# Side-chain swaps in a nanobody against thiamine-phosphate synthase

Target, thiamine-phosphate synthase from Verrucomicrobiota: MKKFNLHLYLVTDEASKCRLSLLETVRKAADGGVTIVQYRSTNPDAGTCYREALPIRDFLASRGIPFIVNNRIDLALALEADGVHIGQRDLPVPSVRAMIGPDKILGLSVSNKEQLRAVDASLVDYLGMGPVFPTISKLNAPPVLGVEGFAALASQSPLPVVAIGGLDAERARQVRATGTASGIAVVSAICGAENPETAARALA

Starting nanobody, numbered sequentially along the chain: QLQLVESGGGLVQAGGSMRLSCAASRNIDGYYNGWHRQAPGKQRELVAKIGKKLIYYADSVKGRFTISRDNTKNTVYLQMNSLKVEDTAVYYCAANEIGYALFYWGQGTQVTVSS

This is the structural model for those sequences.
């Protein structure tokens, strides 16, 4: 397994929600201390996503920062991503591992004890746990864990854990203070910031 | 590369006690350290985990097992009291550098609890 740093994990937002271009947002976030980046888009047009993500992939490779693709295994393979991140409604973990091979990074979202218990730690490299704090207008969102609920769940993990969901600089400090997370992940705290570099530094 | 070597396993009667040790080849202060076990025919399971502000025990061992570490000796311990036949397994020491997604494993040590 390749060693990679989970300390500050950027998950991209839609380009329309960033104050700068998506690529420039990622560049400044990297300057601010982001250690791993996940490309995440709701756009169903794979060709558009590929063209948007390719310069991001190239930039991250030049910096030695792992490039992860959310949900879409075919897109990840086409972009030659360093790994994929999947949720509970995506393809089964054994199938995804077979498709991406033994050497690519595989992350899995879990939000409760039952999902954690089902994890095959031999196939998955890290877990995303959340939402730690409320997210707006998500009818299908799992229940909010809170800092105490997050810490209790993360303590049980046989794998490194990244906290996600409603995090900003203050909330990230609370999560890091639990001593149970390997990293924190953010979307809007960096992507929606006037200065992504400064925002990333505050979260590091 | 971080190397981990377990010791202290063996045969013990039910109700007895045993202490496992895991010697690390270098400083472990920046790591989560854990003990896992694998019983015959079962998946490997996390038994106990220790970090800077974290101590976790599986429900099956709470009150009977204690994890500790001595950073000056780069050693992690598992004190196992009131042992049951169900505790029979190969016990593995694990270390995971905080902030990174890479685990180091020991070779395992057999613990056998006789009735």

All structures and effects on binding described here are computed predictions, with no experimental test behind them.

## 1. L54→S

Binder L54, in CDR2, rests against S155 in a target helix. With serine, the variant ranks far worse than the start. It has no reliable placement on the target, which suggests that a small polar side chain cannot replace leucine's nonpolar contact.

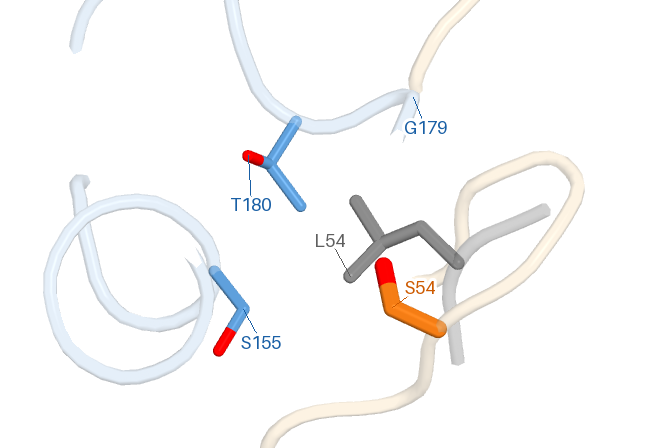
L54→S beside target S155, G179 and T180, with the old side chain gray, the new one orange and target residues blue. Each close-up shows one of several predicted models, with close polar atoms joined by dashes; the text counts only contacts that most of the models share.

## 2. L54→V

The same leucine beside target S155 becomes valine. The modelled interface improves, and the swap is carried forward. V54 touches both S155 and target T180, so a compact, branched hydrophobic side chain probably fits better between the helix and the neighbouring loop.

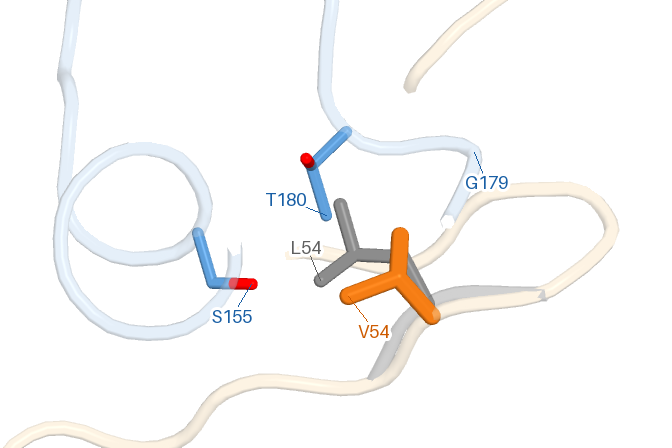
L54→V with target S155, G179 and T180.

## 3. G99→N

G99 in CDR3 forms a main-chain hydrogen bond with target L6. Asparagine here ranks far worse than the best design so far. N99 keeps that bond and adds one to target H7, while binder I55 and A101 gain contacts with target S155 and P160, respectively. However, V54 loses target T180. The added contacts may come at the cost of strain in a loop suited to glycine.

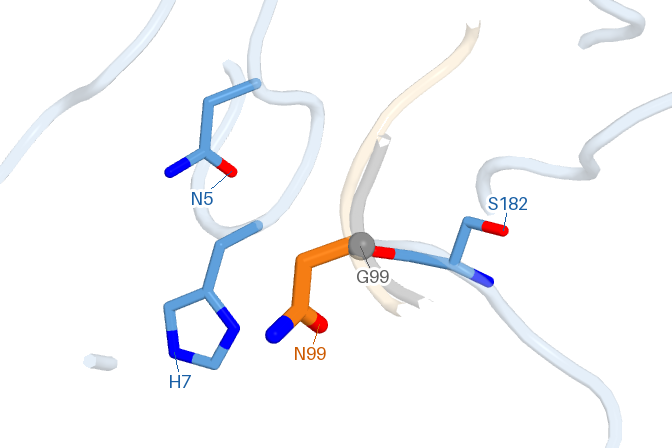
G99→N near target N5, H7 and S182.

## 4. N96→D

N96 in CDR3 only grazes target P160 and S182. When it becomes aspartate, the modelled interface deteriorates sharply, and no dependable binding geometry emerges. The two side chains are similar in size, so the likely cost is a negative charge with no partner at the interface.

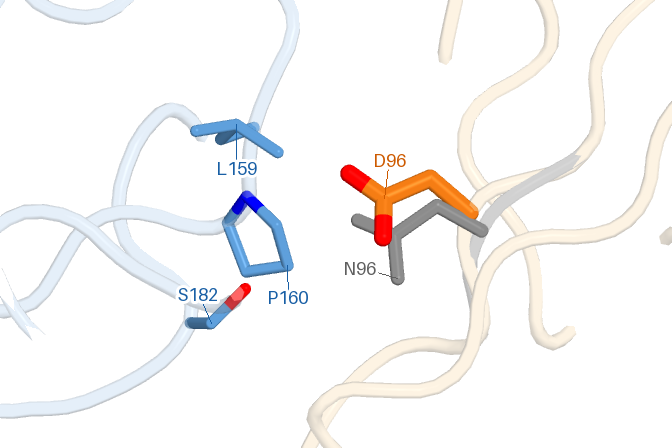
N96→D, superimposed on the earlier design's pose, with target L159, P160 and S182.

## 5. I28→L and K53→G

I28 in CDR1 has no lasting contact with the target, and K53 in CDR2 brushes target A177, T178 and G179. The double swap ranks far worse. The nanobody cannot be placed with confidence; glycine may loosen CDR2, but the effects of the two swaps cannot be separated.

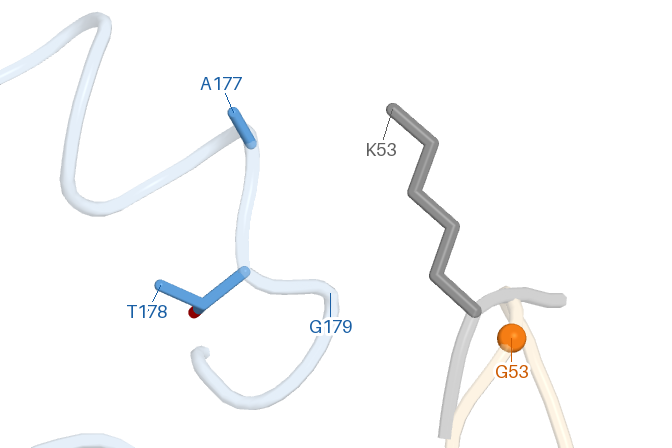
K53→G beside target A177, T178 and G179.

## 6. K53→H

This variant changes only K53, the lysine skirting target A177 to G179. The modelled interface deteriorates greatly, leaving the binder's position uncertain. A rigid ring may fit poorly where a flexible aliphatic chain lay, although lysine's faint contacts do not explain so large a loss.

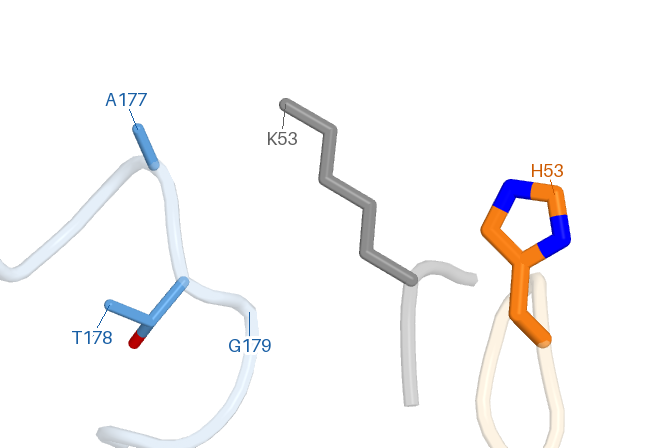
K53→H, overlaid on the earlier design's pose, with target A177, T178 and G179.

## 7. K53→L and G99→Q

Binder K53 lightly touches target A177 to G179, and binder G99 bonds to the backbone of target L6. Replacing both ranks worse, so the design with L54→V alone stays in place. L53 lies against target G179, and Q99 retains the L6 bond. The backbone of binder I98 also bonds to target S182, and A101 reaches target P160. Losing glycine's flexibility may outweigh these gains, but neither swap is isolated.

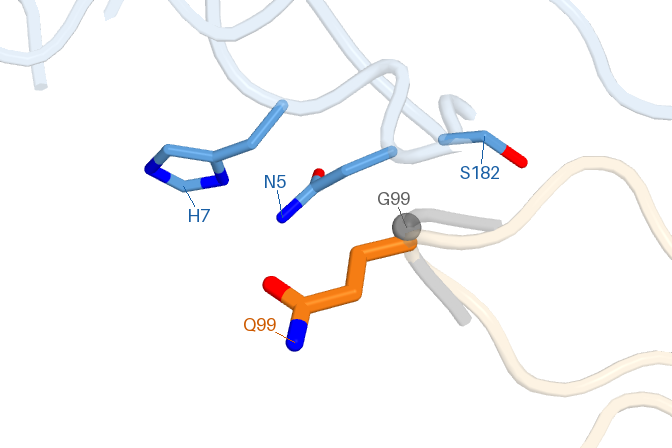
G99→Q with target N5, H7 and S182.

## 8. Y32→H

Y32 in CDR1 hydrogen-bonds to the backbone of target G179 and A181 and leans on G179 and T180. The histidine variant ranks better and becomes the best design so far. H32 retains just the G179 bond and the T180 contact. The contacts alone do not explain the gain, though a smaller polar ring may sit more comfortably against this loop.

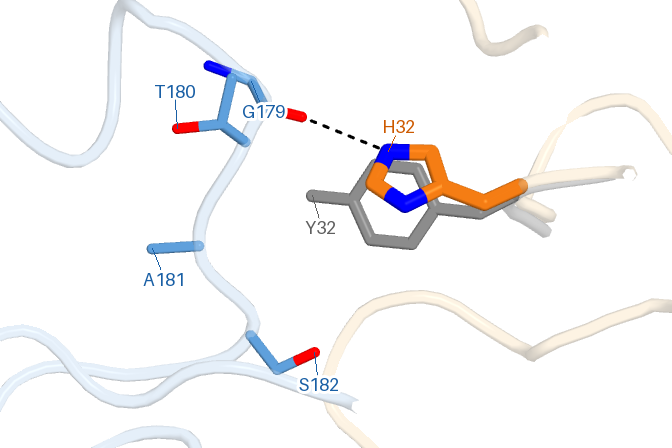
Y32→H against target G179, T180, A181 and S182.

## 9. K49→N and G99→E

K49 in CDR2 hydrogen-bonds to the backbone of target A154, S155 and S157 at a helix end, while G99 pairs with target L6. The variant ranks about the same and is not kept. The nanobody adopts a different pose, in which N49 bonds to the backbone of target A177 and touches T178, and E99 has no persistent partner. The tie therefore says little about either swap in the earlier pose.

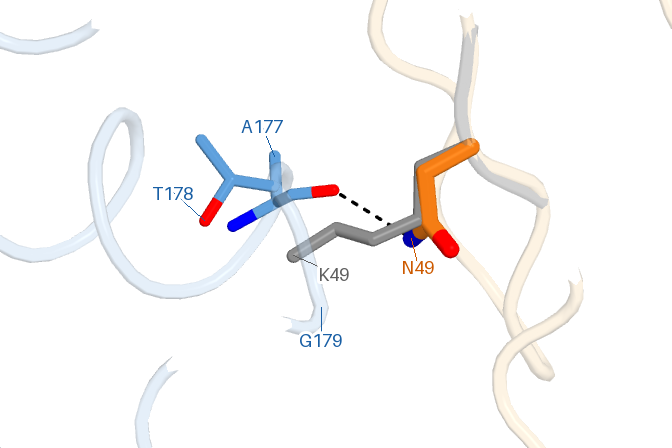
K49→N near target A177, T178 and G179, with the old binder laid onto the new pose.

## 10. Y100→R

Y100 in CDR3 lies along target K3 and N5. Arginine makes the modelled interface deteriorate severely, and no convincing docked arrangement remains. Plausible causes are the lost aromatic surface and repulsion from the positively charged K3.

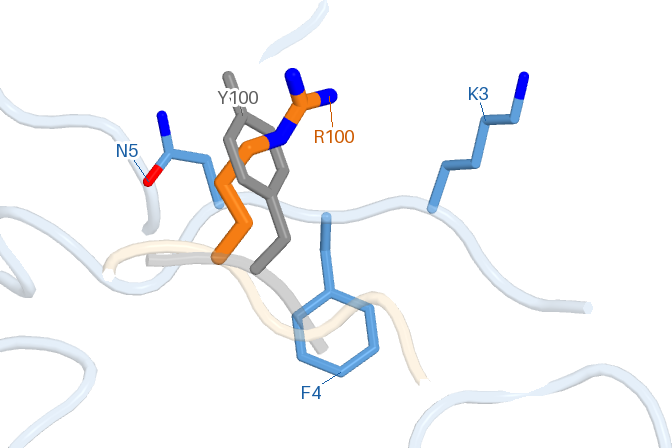
Y100→R beside target K3, F4 and N5.

## 11. Y100→W and F103→I

In CDR3, Y100 contacts target K3 and N5, and F103 covers target L159 and P160. Together the swaps rank far better, and both are carried forward. W100 spans target K3, F4 and N5, while I103 keeps phenylalanine's partners. Framework Q43 now meets target D120, and the G99 backbone bonds to target S182. A broader ring and a smaller hydrophobic side chain may seat the loop better, but neither can take the credit alone.

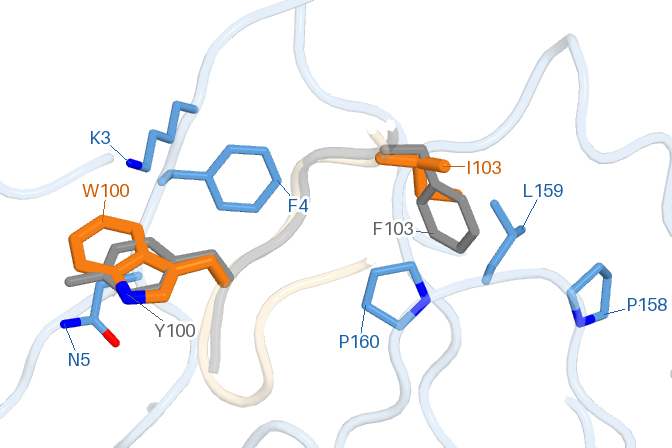
Y100→W and F103→I with target K3, F4, N5, P158, L159 and P160.

## 12. A101→Q and Y104→H

A101 in CDR3 makes a main-chain hydrogen bond with target F4 and nestles against F4 and L6; Y104, in the same loop, scarcely reaches target K3. This variant ranks far worse than the best design so far. Its placement is unreliable, possibly because glutamine crowds alanine's hydrophobic niche, though Y104→H may contribute.

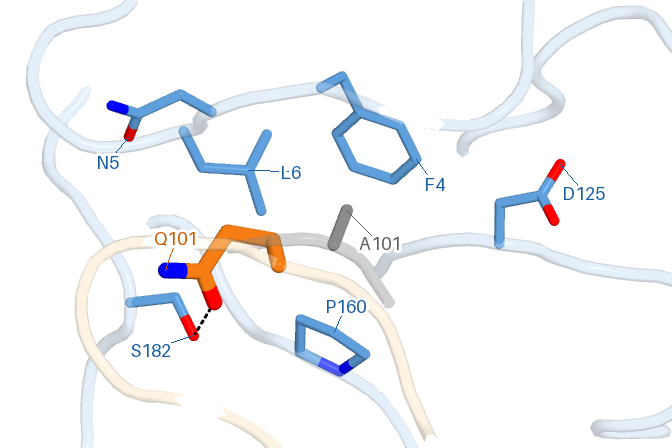
A101→Q among target F4, N5, L6, D125, P160 and S182.

## 13. V54→N

V54 in CDR2 bridges target S155 and T180. With asparagine, the modelled interface deteriorates. N54 touches only T180, and binder Q43 and G99 lose their links to target D120 and S182, respectively. Taken with the serine variant, this suggests a preference for nonpolar side chains here.

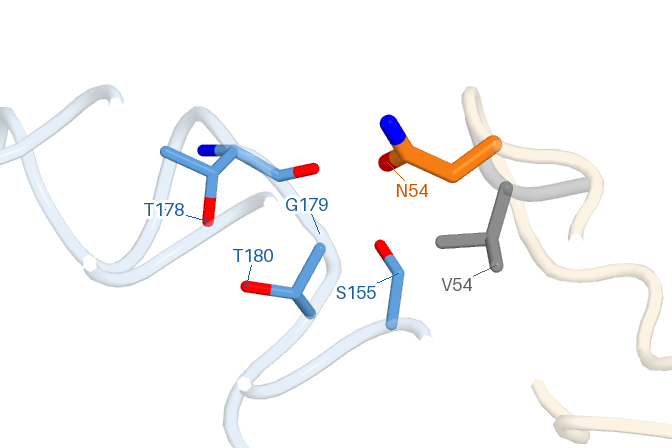
V54→N near target S155, T178, G179 and T180.

## 14. Y56→F

Y56 in CDR2 sits against the target helix at S155 and Q156. Phenylalanine leaves the ranking essentially unchanged, and tyrosine stays. F56 touches the same residues, implying that the ring matters more than the hydroxyl.

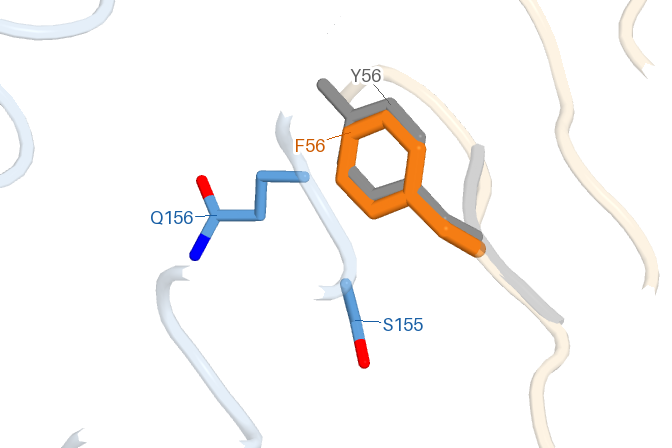
Y56→F against target S155 and Q156.

## 15. I98→F

I98 in CDR3 makes only marginal contact with target G179, A181 and S182. The phenylalanine variant ranks worse. F98 presses against target G179 through S182, and binder E97 gains a salt bridge to target K3. However, H32 loses target T180 and G99 loses its bond to target S182, so the ring may be displacing useful neighbours.

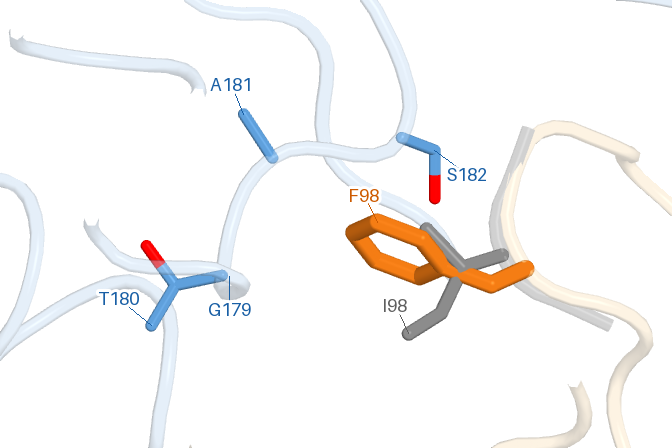
I98→F with target G179, T180, A181 and S182.

## The final design and what the target favors

The best design overall is variant 11, which carries Y32→H, L54→V, Y100→W and F103→I. It ranks far better than the start, and its interface is predicted with confidence.

Final sequence: QLQLVESGGGLVQAGGSMRLSCAASRNIDGYHNGWHRQAPGKQRELVAKIGKKVIYYADSVKGRFTISRDNTKNTVYLQMNSLKVEDTAVYYCAANEIGWALIYWGQGTQVTVSS

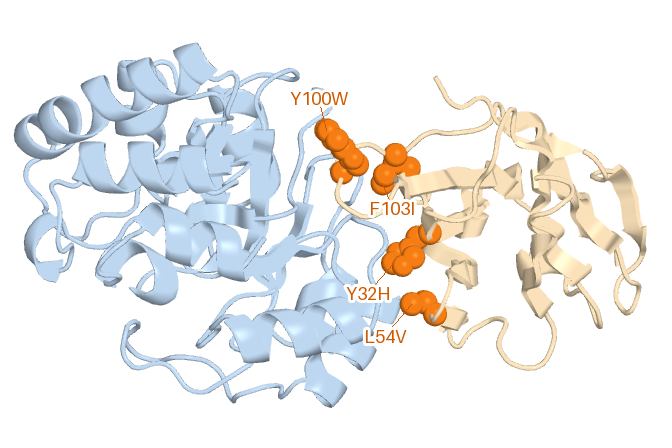
The final complex, with the target pale blue, the binder pale orange and side chains that differ from the start as orange spheres.

The predictions favor a CDR3 that pairs its backbone with target F4 and L6 through small residues, A101 and G99. Around them, a broad aromatic at 100 covers target K3 to N5, L102 touches K3, and a hydrophobic residue at 103 meets target L159 and P160. Framework H36 and L46 add contact with target P158, as Q43 does with target D120.

In CDR1 and CDR2, the models favor H32, K49 and K53 as hydrogen-bond partners for exposed target backbone, a compact nonpolar residue at 54 and an aromatic ring at 56. They disfavor polar residues at binder position 54, aspartate at 96, arginine at 100, histidine at 53 and extra bulk at 98 or, in this pose, 99. Added contacts alone do not predict stronger binding, particularly when existing ones are lost.